# Side-chain replacements in an antibody Fv against coenzyme PQQ synthesis protein C/D

The target is bifunctional coenzyme PQQ synthesis protein C/D from Pseudonocardiaceae, or possibly one domain of it.

Target sequence: MAKPKLRTGVRLTYDRTRETHVLLFPEGVLVPNATAAAVLGLCDGEATVEEITASLGERYSGVRTQEVVALLEKLADRQVVRWT

Starting Fv: VH: QVQLVQSGAEVKKPGASVKVSCKASGYSFLESSFNWVRQAPRQGLEWMGMIDPEDGSTRYAQKFKDRVTMTRDTSTSTVYMELSSLRSEDTAVYYCARFIAKPEGIRIEVYWGQGTLVTVSS VL: DIVMTQTPLSLSVTPGQPASISCRSSESLLGDKEMRGLHWYLHKPGQPPQLLIYLVSNLDSGVPDRFSGSGSGTDFTLKISRVEAEDVGVYYCMQTVGFPYTFGGGTKVEIK

The site centres on the target's Leu24 to Val31 segment, two strands joined by a turn at Pro26 and Glu27. Around it lie Arg7, Thr8, Arg11, Arg18 and a helix bearing Asp77 and Arg78. Binder residues carry H: or L: for the heavy or light chain, target residues have no prefix, and numbering is sequential along each chain. All structures and binding effects here are computed, not measured.

## 1. L:M35Y

The starting Fv is the first lead, and its L:Met35, in CDR-L1, rests against Phe25. With L:M35Y, the predicted hold on the target is neither tighter nor looser. Tyrosine meets Val29 instead, and the L:Val97 backbone loses a hydrogen bond to Arg78. One hydrophobic contact may substitute for another. The lead stands.

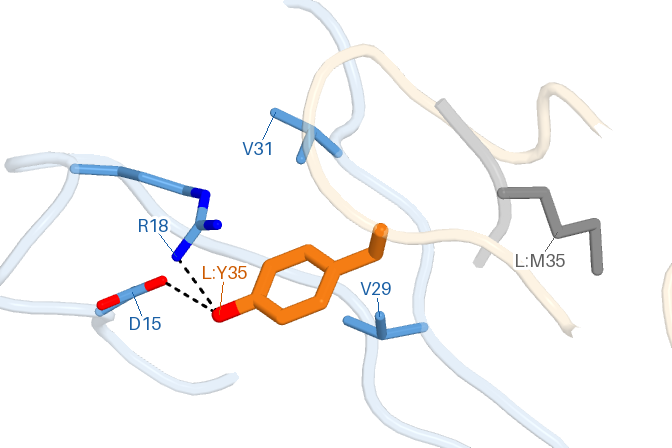
L:M35Y near Asp15, Arg18, Val29 and Val31, with the old binder overlaid on the new pose (old side chain gray, new orange, target blue). In every panel, a dashed line is a polar contact in that particular model; only those that persist from model to model count as bonds in the text.

## 2. L:Y101L

In CDR-L3, L:Tyr101 lies against Glu27 and hydrogen-bonds to Arg78. The computed effect of L:Y101L on binding is unfavorable. This candidate cannot be placed reliably on the target, but leucine lacks both the ring and the hydroxyl that probably support those contacts. Tyrosine stays.

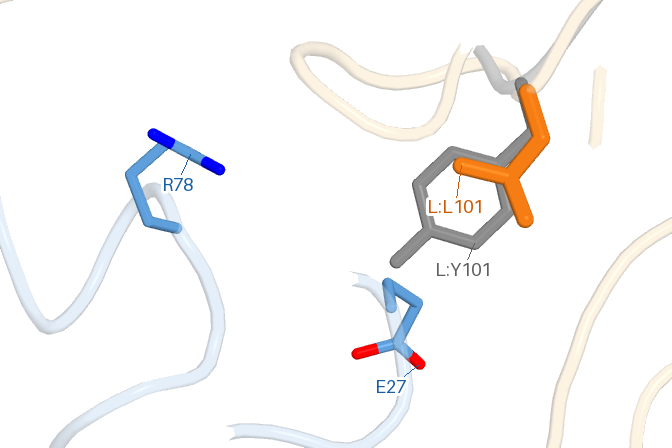
L:Y101L with target Glu27 and Arg78.

## 3. H:K102L

H:Lys102, in CDR-H3, only grazes Leu24. After H:K102L, the binder is expected to bind as before. The backbones of H:Leu102 and H:Pro103 gain hydrogen bonds to Arg11, while H:Ile108 leaves Gly28. The side chain itself seems to matter little, and lysine is kept.

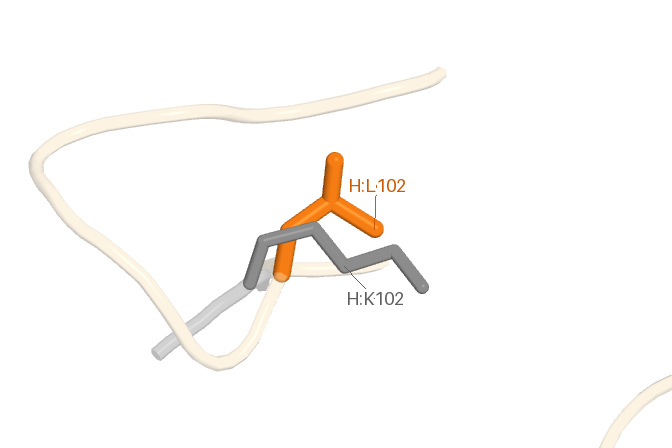
H:K102L, with no target residue near enough to draw.

## 4. L:F99S

The ring of L:Phe99, in CDR-L3, covers Arg78 and Gln79. For predicted binding, L:F99S is neutral. Serine makes no lasting contact, and the heavy chain readjusts. Among other shifts, H:Asp52 gains a hydrogen bond to Thr8 and H:Ile108 reaches Leu24, while H:Ser33 loses its bond to Glu27. Gains may offset losses, and the lead is unchanged.

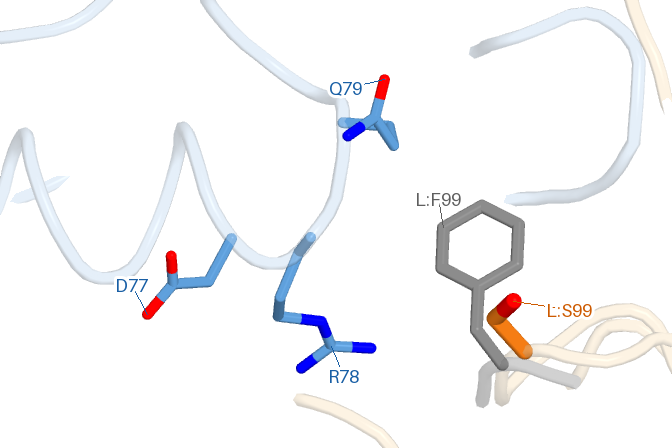
L:F99S with target Asp77, Arg78 and Gln79.

## 5. H:A101Y

H:Ala101, in CDR-H3, sits against Leu24 and Phe25. What H:A101Y does to modelled binding is weaken it. No dependable bound arrangement emerges, possibly because a space suited to a methyl group cannot take a larger side chain. Alanine stays.

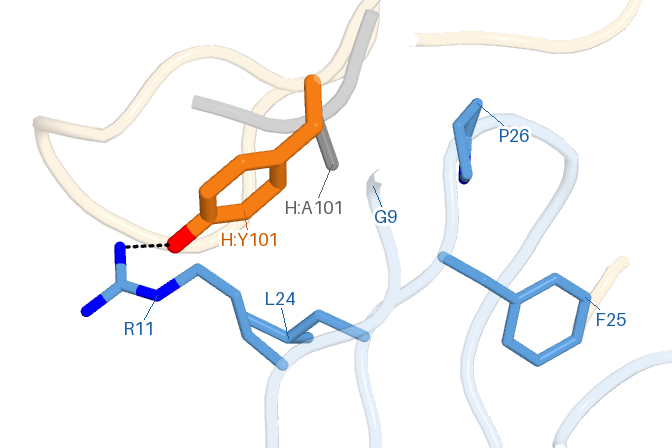
H:A101Y with target Arg11, Leu24, Phe25 and Pro26.

## 6. L:R36L

L:Arg36, in CDR-L1, shares a backbone hydrogen bond with Val29, and its positive charge lies near Arg18. Due to L:R36L, the predicted interaction is greatly reinforced. Leucine keeps the backbone bond and also packs against Val29. The likely benefit combines relief of charge repulsion with added hydrophobic contact. This candidate becomes the current lead.

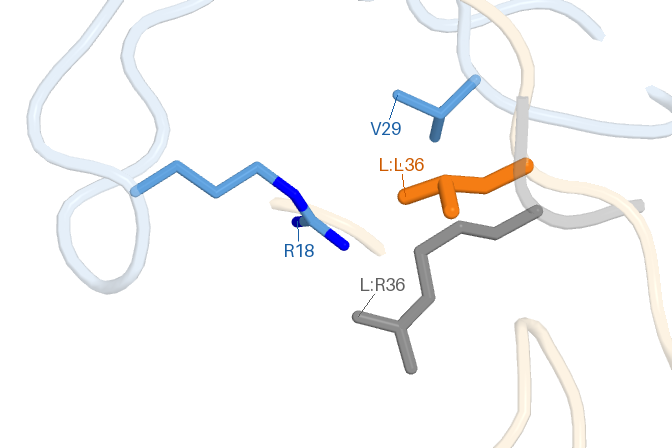
L:R36L with target Arg18 and Val29.

## 7. L:L55F

L:Leu55, in CDR-L2, touches Gly28 and Val29. With L:L55F, the computed hold is far looser. Phenylalanine additionally reaches Leu24 and Glu27, but H:Ile108 loses contact with Gly28 and H:Ser33 its hydrogen bond to Glu27. The ring probably crowds the target's turn, so touching more residues need not mean fitting better. Leucine is retained.

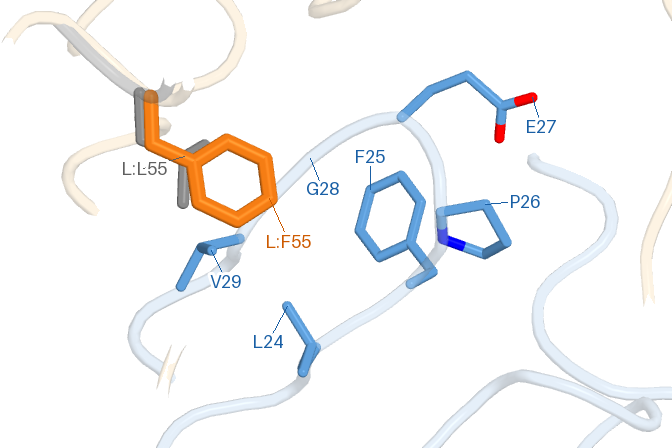
L:L55F with the target segment from Leu24 to Val29.

## 8. L:Y101S

In the current lead, L:Tyr101 rests on Glu27. The predicted effect of L:Y101S is strongly unfavorable. Serine has no stable target contact, and hydrogen bonds disappear from H:Ser33 to Glu27, H:Glu54 to the Thr8 backbone, and H:Ser57 to Gln79. Together with the leucine candidate, this suggests that tyrosine helps seat the target across both chains. It stays.

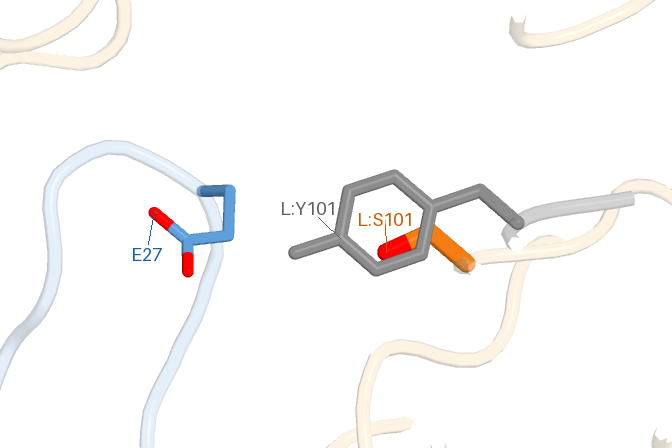
L:Y101S with target Glu27.

## 9. L:K33E

L:Lys33, in CDR-L1, just brushes Val31 in the current lead. After L:K33E, the binder is expected to bind more tightly. Glutamate forms a salt bridge with Lys74 and lies against Leu30, which L:Met35 now also touches, and H:Asp52 gains packing with Arg7. Reversing the charge plausibly suits this basic patch. The candidate becomes the current lead.

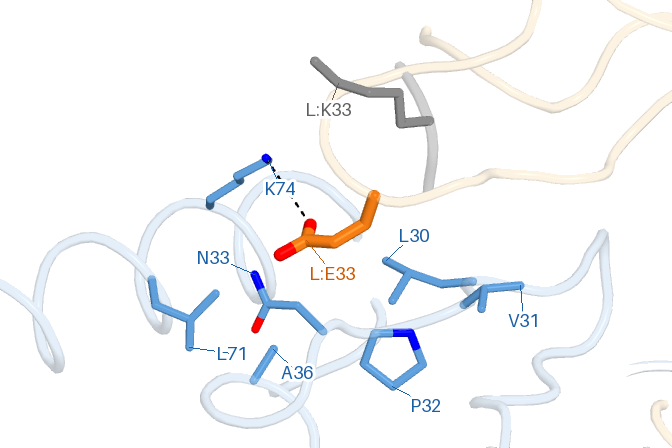
L:K33E with target residues including Leu30, Val31 and Lys74.

## 10. H:R107K

H:Arg107, in CDR-H3, has only marginal contact with Leu24. For modelled binding, H:R107K is neutral. Lysine is equally peripheral and carries the same charge, which probably explains the tolerance. Arginine is kept.

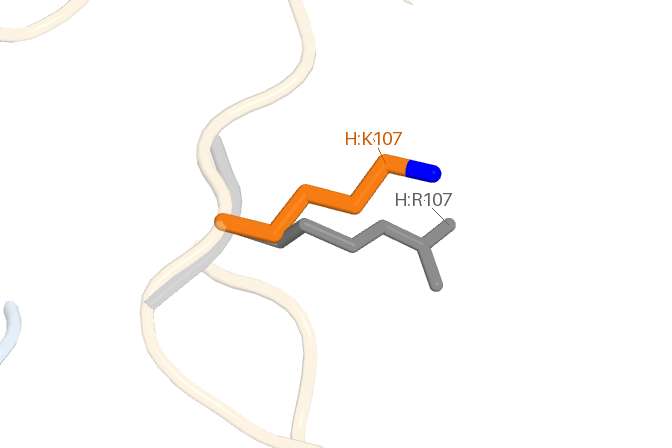
H:R107K, with no target residue within drawing range.

## 11. H:A101D

H:Ala101 still contacts Leu24 and Phe25, and its backbone now hydrogen-bonds to Arg11. H:A101D is predicted to weaken binding severely. Aspartate forms a salt bridge with Arg11 and touches Leu24, Phe25 and Pro26, but H:Ile108 loses its packing with Leu24, H:Asp52 with Arg7, and L:Met35 with Arg78. As with tyrosine, extra bulk seems poorly tolerated, and burying a charge among nonpolar residues may cost more than the bridge repays. Alanine remains.

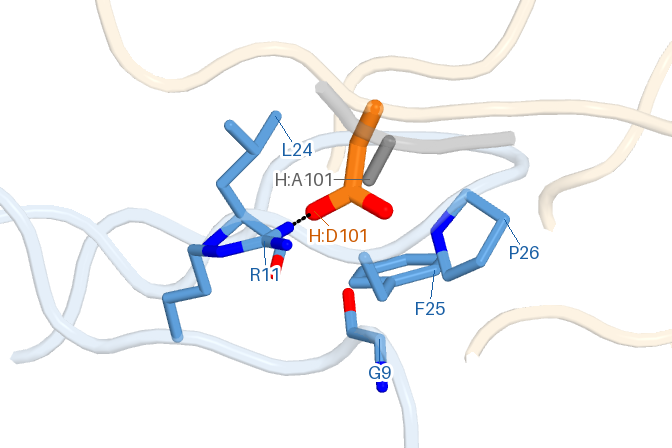
H:A101D with target Arg11, Leu24, Phe25 and Pro26.

## 12. H:E54D

H:Glu54, in CDR-H2, packs against Thr8 and Arg82, hydrogen-bonding to the threonine's side chain and backbone and forming a salt bridge with the arginine. Due to H:E54D, the computed interaction is reinforced. Aspartate keeps the packing and side-chain bond with Thr8 but gives up the rest, and H:Asp52 loses its packing with Arg7. These contacts do not explain the gain, although a shorter side chain may cost less to immobilize. This candidate becomes the current lead.

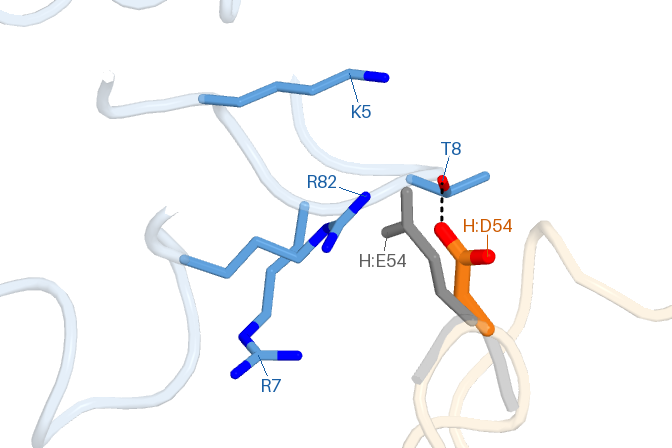
H:E54D with target Lys5, Arg7, Thr8 and Arg82.

## 13. L:D32G

L:Asp32, in CDR-L1, has no persistent target contact. With L:D32G, the predicted hold is essentially unchanged. Glycine is likewise unengaged, and although L:Leu36 loses its packing with Val29, that loss appears tolerable. The lead stands.

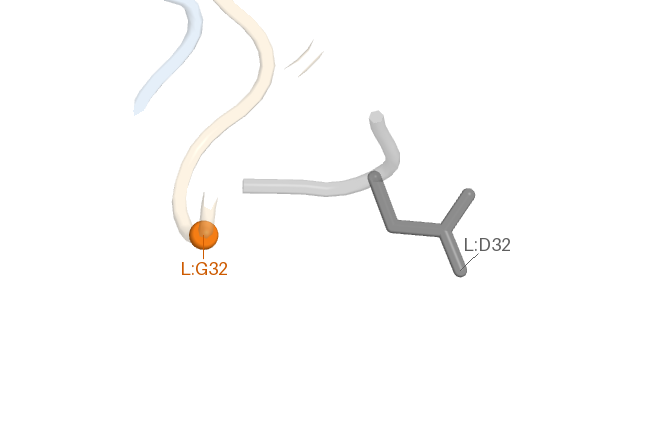
L:D32G, with the old binder overlaid on the new pose and no target residue near enough to draw.

## 14. L:M35Y in the current lead

L:Met35 now spans Phe25, Leu30 and Arg78. In this setting, L:M35Y has no appreciable computed effect on binding. Tyrosine meets the same residues, suggesting that there is room for a ring but no reward for it. Methionine stays.

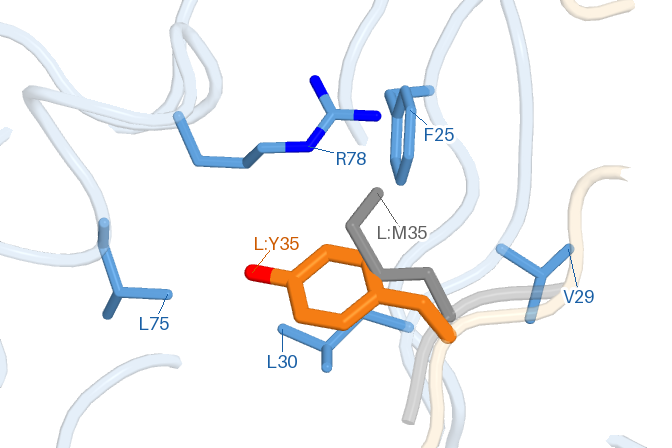
L:M35Y with target Phe25, Val29, Leu30, Leu75 and Arg78.

## 15. L:M35F

This replacement puts a ring without a hydroxyl where L:Met35 meets Phe25, Leu30 and Arg78. After L:M35F, the binder is expected to bind as before. Phenylalanine preserves those contacts, so the position seems to accept various large, mostly nonpolar side chains. Methionine is again kept.

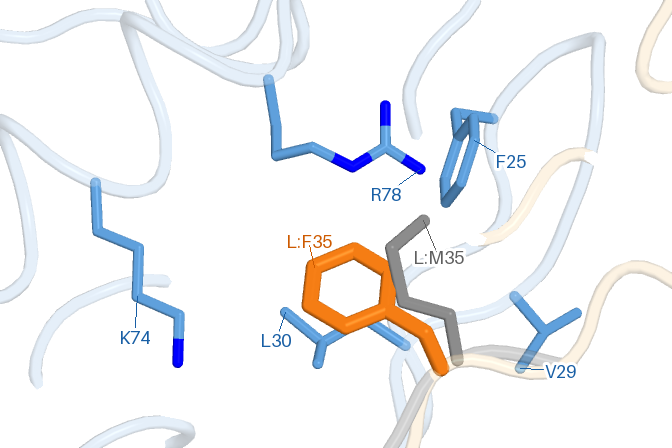
L:M35F with target Phe25, Val29, Leu30, Lys74 and Arg78.

## 16. H:P103R

H:Pro103, in CDR-H3, skims Arg11. For predicted binding, H:P103R is neutral. Arginine also scarcely reaches Arg11, perhaps keeping the like charges apart, and a new salt bridge from L:Glu34 to Arg18 brings no evident net gain. Proline is retained.

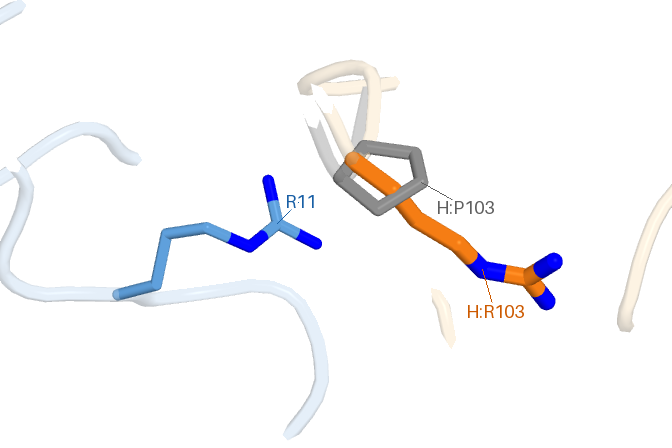
H:P103R with target Arg11.

## The resulting design and the target's preferences

The best design carries L:R36L/L:K33E/H:E54D. It is predicted to bind far better than the starting Fv, and its interface is modelled with confidence.

Final Fv: VH: QVQLVQSGAEVKKPGASVKVSCKASGYSFLESSFNWVRQAPRQGLEWMGMIDPDDGSTRYAQKFKDRVTMTRDTSTSTVYMELSSLRSEDTAVYYCARFIAKPEGIRIEVYWGQGTLVTVSS VL: DIVMTQTPLSLSVTPGQPASISCRSSESLLGDEEMLGLHWYLHKPGQPPQLLIYLVSNLDSGVPDRFSGSGSGTDFTLKISRVEAEDVGVYYCMQTVGFPYTFGGGTKVEIK

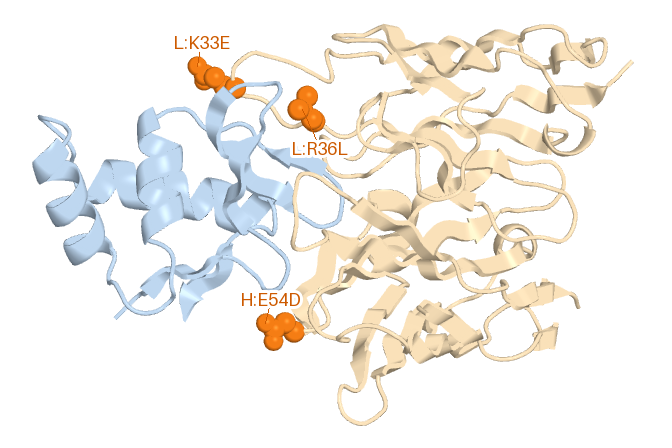
The final complex, with the target pale blue, the binder pale orange and the L:R36L/L:K33E/H:E54D side chains as orange spheres.

The predictions favor a close fit around the target's Leu24 to Val29 segment: small, nonpolar H:Ala101, aliphatic L:Leu55 and L:Leu36, and aromatic L:Tyr101 against Glu27 and Arg78. H:Phe99 and H:Ile108 add packing, while H:Ser33, H:Asn35, L:His39 and L:Thr96 hydrogen-bond to Glu27, although no candidate tests these positions.

Around this core, the models favor acidic side chains near the target's basic patches. H:Asp52 and H:Asp55, also untested, pair with Arg7, and the short H:Asp54 is preferred to glutamate beside Thr8. L:Glu33 is preferred to lysine, though its bridge to Lys74 is not among the final model's contacts. L:Met35 accepts aromatic rings, and L:Asp32, L:Phe99, H:Lys102, H:Pro103 and H:Arg107 each tolerate the replacement tried.

The predictions disfavor a positive charge in place of L:Leu36 near Arg18, bulk or negative charge at H:Ala101, a ring at L:Leu55, and a smaller, nonaromatic residue at L:Tyr101.